ThiS is a small bacterial sulfur-carrier protein of thiamine biosynthesis. The site considered here spans several strands, their adjoining loops and a short helix, and the binder is an antibody Fv. Nothing here is measured in the laboratory: every structure and every outcome is a computed prediction.

The target sequence is: MTDTITINGQPQAYSQPQTVLQLLQSLKAPVTGVAVAVNDRIIPKSHHAELQITAGDRVEIVHAVGGG

The starting design is: VH: EVKLLESGPGLVQPSQTLSLTCTVSGFLLARRSISWVRQPPGKGLEWIAAILYLGLTEYNSALKSRLSINRDTSKSQVFLKMNSLQTEDTAIYFCTREKFREFTIYWGPGTMVTVSS VL: DIQMTQSPPSLSASLGDKVTITCQASQDVFGLLAWYQQKPGKAPRQLIRYASRLALGTPSRFSGSGSGRDFSFSISNVASEDIASYYCLQIFDNQTFGAGTKLEIK

This is the structural model for those sequences.
Amino acid sequence: MTDTITINGQPQAYSQPQTVLQLLQSLKAPVTGVAVAVNDRIIPKSHHAELQITAGDRVEIVHAVGGG
Amino acid sequence: EVKLLESGPGLVQPSQTLSLTCTVSGFLLARRSISWVRQPPGKGLEWIAAILYLGLTEYNSALKSRLSINRDTSKSQVFLKMNSLQTEDTAIYFCTREKFREFTIYWGPGTMVTVSS
Amino acid sequence: DIQMTQSPPSLSASLGDKVTITCQASQDVFGLLAWYQQKPGKAPRQLIRYASRLALGTPSRFSGSGSGRDFSFSISNVASEDIASYYCLQIFDNQTFGAGTKLEIK
Repeated sequence: MTDTITINGQPQAYSQPQTVLQLLQSLKAPVTGVAVAVNDRIIPKSHHAELQITAGDRVEIVHAVGGG
Repeated sequence: EVKLLESGPGLVQPSQTLSLTCTVSGFLLARRSISWVRQPPGKGLEWIAAILYLGLTEYNSALKSRLSINRDTSKSQVFLKMNSLQTEDTAIYFCTREKFREFTIYWGPGTMVTVSS
Repeated sequence: DIQMTQSPPSLSASLGDKVTITCQASQDVFGLLAWYQQKPGKAPRQLIRYASRLALGTPSRFSGSGSGRDFSFSISNVASEDIASYYCLQIFDNQTFGAGTKLEIK
């Protein structure tokens, strides 16, 4: 069985623990100029390197103006 | 329906410890974050603490040395403690929950805490 | 912590006036800024979300604008029911309220 997370409403495979920062890096998303919400709460940037995303989490990534 | 309800002692004396409870319903606390916001009478709003999902904590840096936030997810409760109370800690204390997808914040009705001898 | 500098601390306006309140953040908050109205004895009510979007039920005489670090909130056609305190709030990194602006009607 493959666990999943949801990113911006789309299911993604979740094969190993990763931090918010590692997720951004794996998606080749900017690590600055973005806001990341996990389960409806924006995660402070100070915790991006330490907060673990777990199976079943809903992640919303919001880019700076013009991104979407 | 999302609801948040604060409860606390009402009147406490200086130097004592404040204990506040936020009881939530309409969502599972285990994967959600809760914040506390206070407002002294006649003054502005001040965010003071949050407990994030997975139990990580965040505090307003000016108050951090006196604050402790924790939770019991099985009881759907979040607890705030504030040590060494002084009269300037008199305020209405609100429990809040951010709901990012709606870009809104749900507020409880607040509970008044008066710190007086 | 992100600092929010809100001005002015108070306003006195006549009915029908346009008033403007500003907030400046100490760093970019990426449009994650809201404006709240609070009447005495009540919990704050969100009027503007995402810097410029009217929250449900907000009259169109309220508006917000800005991006980056600099944000404005305006009330056109000030009415007696607008007597309240107004706060900006950033939610990009924890939460920081502006110090507030009391609006009084002459």

Binder residues carry the prefix H: for the heavy chain or L: for the light chain, and target residues carry none. Numbering is sequential along each chain and follows no antibody scheme. In the starting model, CDR-H3 meets the charged pair D40 and R41, CDR-H1 reaches R41 and D57, CDR-H2 lies against H47 and L51, and the light chain covers G33, A35, I42 and A64. Each variant is made from and compared with the reference, the best design up to that point.

The first variant combines L to H at position H:54 with K to F at position H:99, and predicted binding is essentially unchanged. In CDR-H2, the leucine only grazes L51 and Q52, whereas the histidine rests against L51. In CDR-H3, phenylalanine lies against D40 as lysine does, which suggests that a positive charge is dispensable there. The starting design remains the reference.

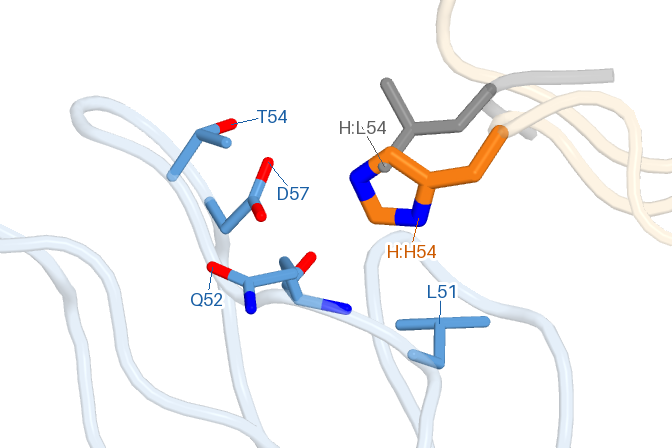
L to H at position H:54 is shown near L51, Q52, T54 and D57, with the old side chain gray, the new one orange and target residues blue. Only one of the repeated predictions is pictured each time, with dashes for its possible hydrogen bonds; only those that persist from model to model count as bonds in the text.

With R to S at position H:31 and R to Y at position H:101, the design is predicted to bind worse. In the reference, H:R31 of CDR-H1 forms a salt bridge with D57, and H:R101 of CDR-H3 forms one with D40. The variant cannot be placed reliably on the target. Losing these charge pairs is a plausible cause, although their separate effects are unknown.

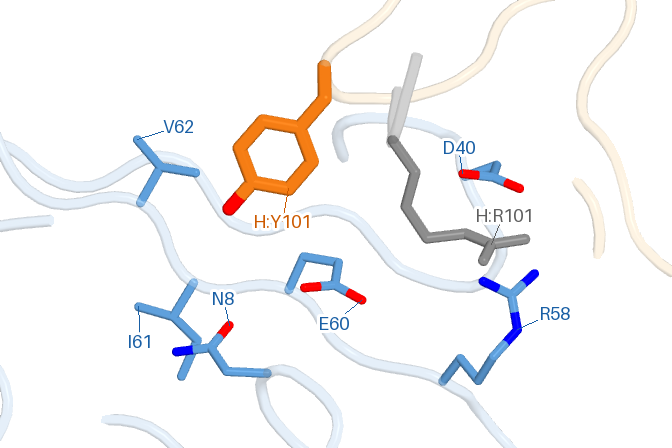
R to Y at position H:101 is overlaid on the reference pose beside D40, R58 and E60.

A variant carrying Y to F at position H:53, L to D at position L:32 and N to R at position L:94 underperforms in silico. Its pose is uncertain, so only the old contacts offer clues. Phenylalanine lacks the hydroxyl that lets tyrosine hydrogen-bond to D57, aspartate puts a charge where leucine meets the nonpolar I42, and arginine adds a like charge near R41. Any of these could contribute.

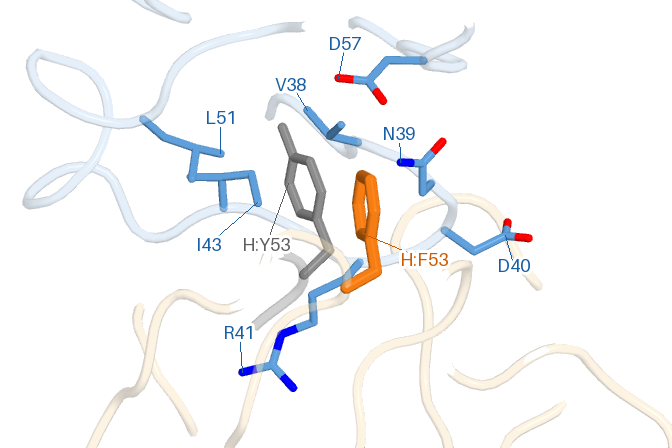
Y to F at position H:53 is overlaid on the reference pose near V38, L51 and D57.

Combining L to H at position H:54, E to D at position H:58 and K to F at position H:99 improves predicted binding. The shorter acid in CDR-H2 keeps its hydrogen bond to H47 but gives up contact with P44. H:H54 now lies against L51 and T54 and bonds to the backbone of Q52, H:F99 stays on D40, and L:N94 gains a hydrogen bond to R41. Since the other two mutations are neutral as a pair, the aspartate makes the difference in this background, perhaps by letting the loop settle differently. This variant becomes the reference, with all three mutations carried forward.

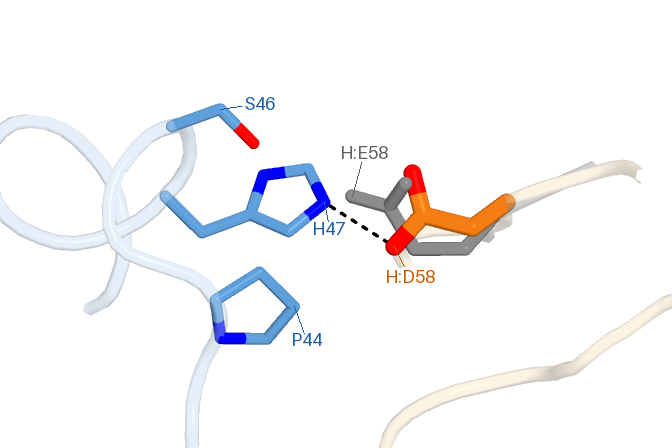
E to D at position H:58 is shown with P44, S46 and H47.

Predicted binding is reduced by S to T at position H:33, R to G at position H:101 and N to L at position L:94. In the reference, H:S33 touches R41, H:R101 pairs with D40 and L:N94 hydrogen-bonds to R41. None of the replacements holds a stable contact. The binder shifts, also parting H:R31 from A55 and D57 and H:L52 from R41, so the disruption reaches beyond the mutated sites.

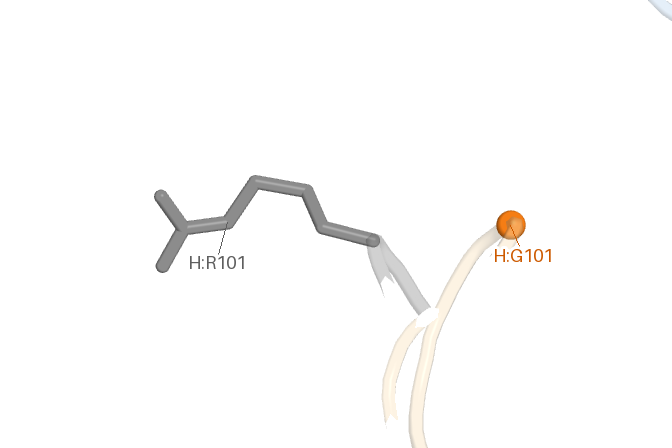
R to G at position H:101 is shown with the reference binder laid onto the variant's pose.

Together, D to Y at position H:58, F to M at position H:100 and D to L at position L:93 are predicted to diminish binding greatly. No dependable pose emerges. In the reference, H:F100 spreads across A37, D40, I42, E60 and V62, a surface that flexible methionine may cover less well than a ring. Tyrosine may also be too bulky to replace the aspartate bonded to H47, while L:D93 only brushes P44. The loss cannot be assigned to one mutation.

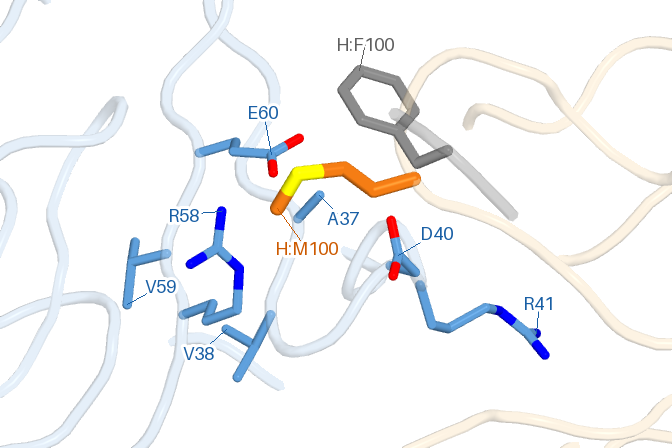
F to M at position H:100 is overlaid on the reference pose among A37, D40 and E60.

The pair R to K at position H:31 and L to D at position H:52 underperforms the reference in silico. Lysine keeps neither the salt bridge to D57 nor the hydrogen bond to the A55 backbone, despite its positive charge. Aspartate, replacing a leucine that rests on R41 and H47, does form a salt bridge with R41. However, H:Y53 trades L51 and D57 for N39, and H:H54 loses its bond to Q52. The new charge pair apparently fails to repay these losses.

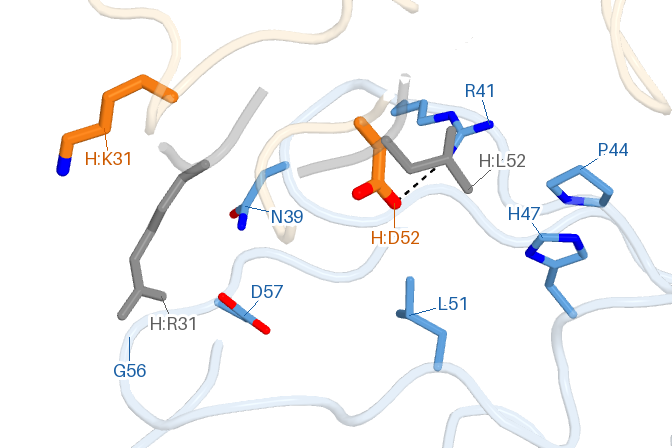
L to D at position H:52 and R to K at position H:31 are shown with R41, H47 and D57.

A variant with R to E at position H:31, L to F at position H:56 and F to K at position L:30 is predicted to bind worse. H:F56 adds H47 to the leucine's contacts with E50 and L51, and L:K30 leaves A64 while engaging G33, H63 and the V65 backbone. Nearby light-chain residues gain contacts too. Against this, H:E31 loses A55 and D57 and merely skims N39, and H:Y53 again releases L51 and D57. An acid facing D57 may cost more than the added contacts provide.

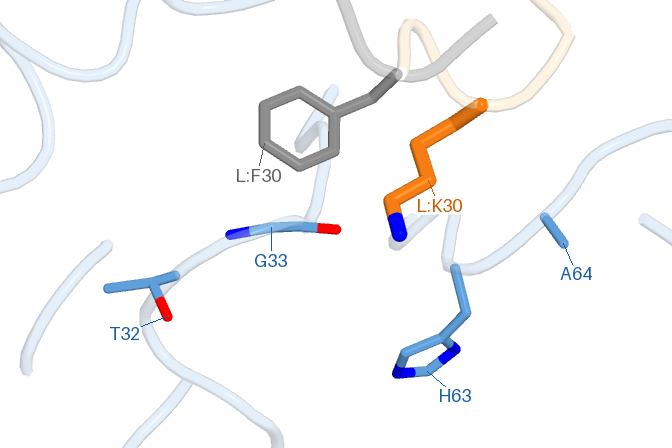
F to K at position L:30 is shown with T32, G33, H63 and A64.

Mutating L to N at position H:52 and F to W at position L:30 sharply reduces predicted binding. The leucine lies against R41 and H47, and the phenylalanine of CDR-L1 against G33 and A64. Asparagine may be too polar for the first site, or tryptophan too large for the second, but the modelled complex is too uncertain to decide.

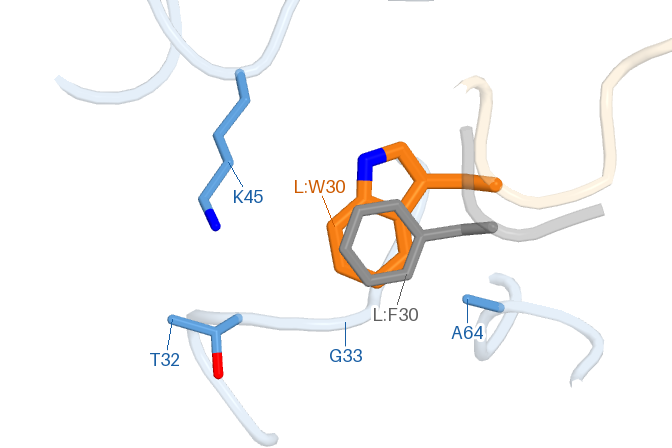
F to W at position L:30 is shown with T32, G33, K45 and A64.

With R to G at position H:101 and N to Y at position L:94, the design underperforms in silico. Glycine removes the salt bridge to D40 and may loosen CDR-H3, while tyrosine replaces the small amide bonded to R41. Without a reliable pose, either remains a possible cause.

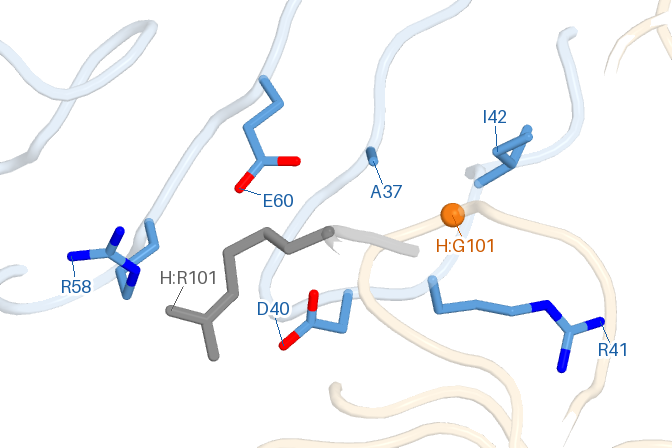
R to G at position H:101 is overlaid on the reference pose near D40, R41, R58 and E60.

The combination of S to N at position H:33, S to H at position H:35 and F to Y at position L:92 is predicted to diminish binding. Both serines contact R41, the second through a hydrogen bond, whereas L:F92 only grazes V34 and I42. Larger side chains could crowd the target arginine, although the variant's placement is too doubtful to show this.

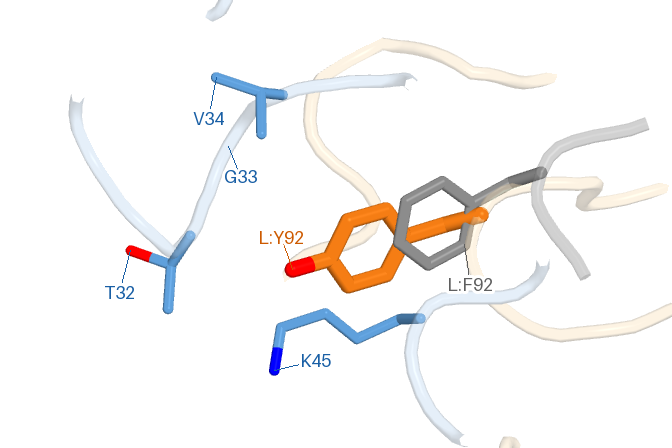
F to Y at position L:92 is shown with T32, G33, V34 and K45.

A variant bearing R to L at position H:31 and N to K at position L:94 is predicted to bind far worse. It has no well-defined pose. Leucine cannot reproduce the arginine's polar bonds to A55 and D57, and lysine would turn a hydrogen-bond partner of R41 into a repelling charge. Both changes may matter.

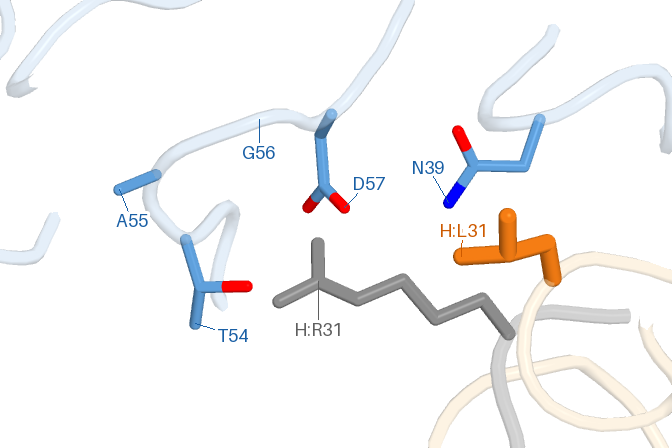
R to L at position H:31 is overlaid on the reference pose beside N39, A55 and D57.

Predicted binding is greatly reduced by T to R at position H:57 with D to T at position H:58. H:T57 has only glancing contact with H47, while H:D58 hydrogen-bonds to it. The variant's geometry is unresolved, but a neutral, branched threonine may substitute poorly for the carboxylate, or the long arginine may disturb CDR-H2.

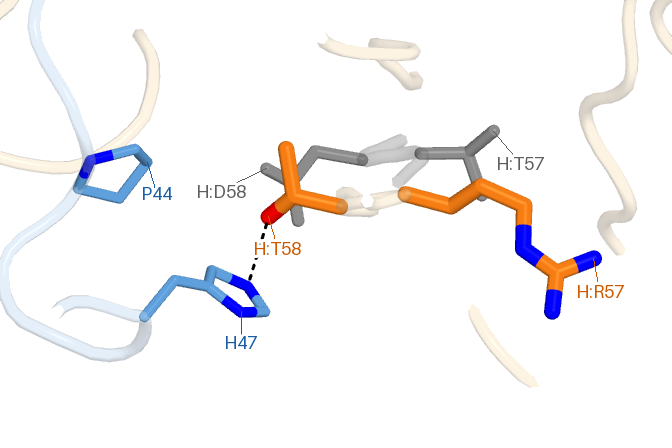
D to T at position H:58 and T to R at position H:57 are shown with P44 and H47.

The single mutation E to Y at position H:98 underperforms by a wide margin in silico. This CDR-H3 glutamate forms a salt bridge with R41 and a hydrogen bond to the backbone of I42. With tyrosine, the binder finds no convincing placement. Here the effect belongs to one position, and the likely reason is that a bulky neutral ring cannot replace the charge partner of R41.

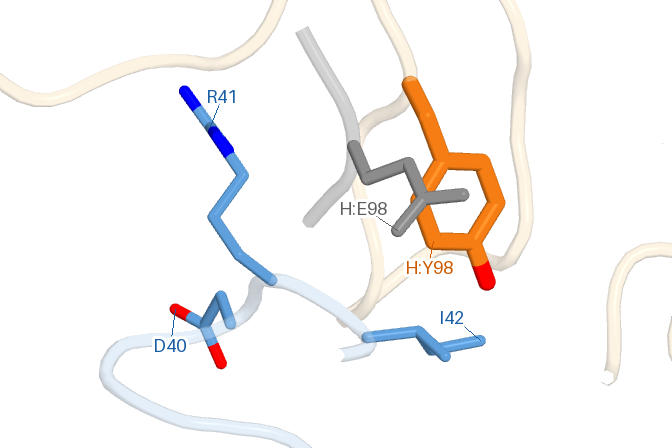
E to Y at position H:98 is shown with D40, R41 and I42.

The single mutation Y to P at position H:53 is predicted to boost binding greatly. Tyrosine touches V38 and L51 and hydrogen-bonds to D57, whereas proline nestles against V38, R41 and I43. H:R31 gains a backbone hydrogen bond to N39 and contact with G56, and H:L52 reaches P44. The compact, rigid ring probably lets the heavy-chain loops fit more closely, outweighing the loss of the tyrosine's hydrogen bond and of that between H:H54 and Q52. This variant becomes the reference.

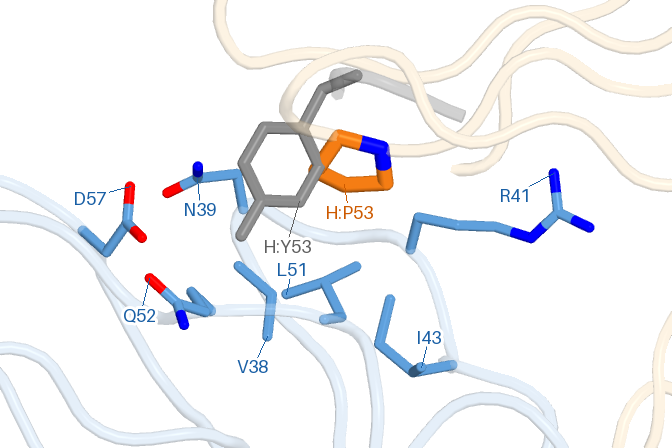
Y to P at position H:53 is shown with V38, R41, I43, L51 and D57.

With F to M at position L:30 and Q to L at position L:95, the design outperforms the reference in silico. Methionine keeps the contacts with G33 and A64 and adds V34, A35 and H63, perhaps because a flexible chain follows this surface better than a ring. In CDR-L3, leucine just reaches R41, where glutamine has no stable contact. H:R97 gains a salt bridge to D40 and L:F92 meets A35, although H:F100 loses a backbone hydrogen bond to D40. The two mutations are not tested apart, and both pass into the new reference.

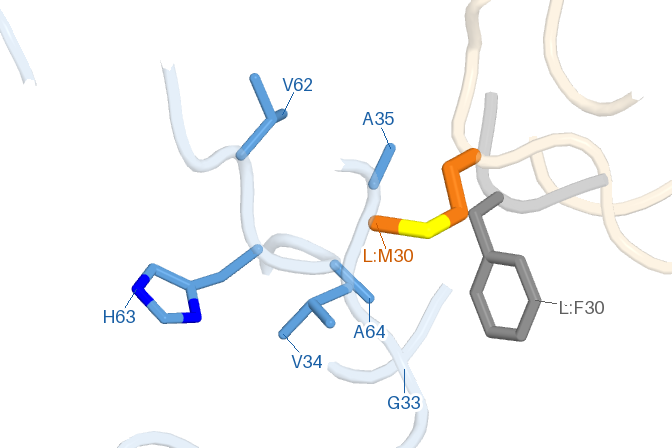
F to M at position L:30 is shown with G33, V34, A35, H63 and A64.

Mutating F to L at position L:92 leaves predicted binding about the same. Either side chain rests on A35, so this CDR-L3 contact does not seem to need an aromatic ring. Elsewhere, H47 gains packing from H:D58 and loses it from H:L56. The reference keeps its phenylalanine.

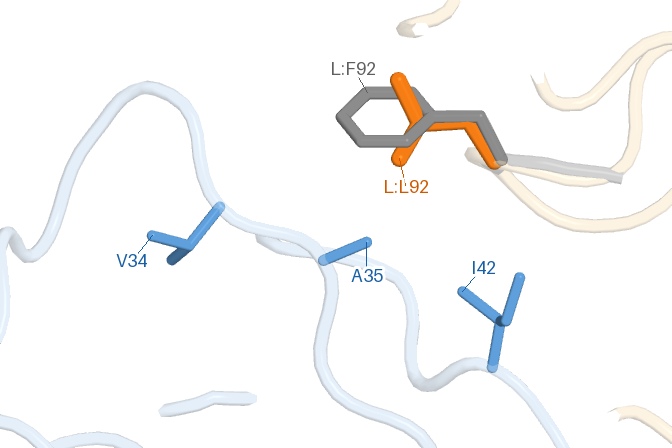
F to L at position L:92 is shown with V34, A35 and I42.

The best design overall therefore carries the new residues H:P53, H:H54, H:D58, H:F99, L:M30 and L:L95. It is predicted to bind far better than the starting design, and its interface is modelled with confidence.

Its sequence is: VH: EVKLLESGPGLVQPSQTLSLTCTVSGFLLARRSISWVRQPPGKGLEWIAAILPHGLTDYNSALKSRLSINRDTSKSQVFLKMNSLQTEDTAIYFCTREFFREFTIYWGPGTMVTVSS VL: DIQMTQSPPSLSASLGDKVTITCQASQDVMGLLAWYQQKPGKAPRQLIRYASRLALGTPSRFSGSGSGRDFSFSISNVASEDIASYYCLQIFDNLTFGAGTKLEIK

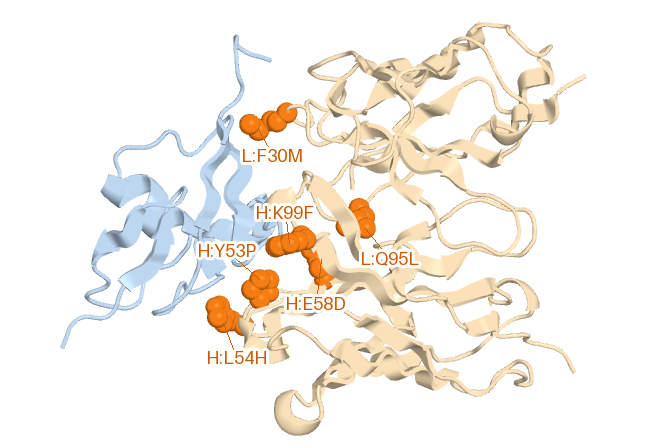
The whole complex is shown with the target pale blue, the binder pale orange and the side chains that differ from the start as orange spheres.

The predictions favor a binder built around D40 and R41. R41 takes an acid at H:98, supported by small polar side chains at H:33, H:35 and L:94. D40 is met by arginines at H:32, H:97 and H:101 and by the backbone of H:F100, whose ring covers the adjacent strands. Another arginine, at H:31, pairs with D57. Of these positions, only H:98 is tested alone, and the case for the others rests on modelled contacts and, for most, combined mutations.

Around this polar center, the predictions favor a close fit: proline at H:53 against V38 and I43, leucine at H:52, a short acid at H:58 for H47, and methionine at L:30 in company with leucine at L:95. Positions H:54, H:99 and L:92 tolerate the alternatives tried. The clearest change to avoid is a bulky neutral residue at H:98. Variants that replace the arginines at H:31 or H:101, make H:52 polar, or enlarge the small polar residues around R41 also consistently fare worse in silico, even when they gain contacts elsewhere.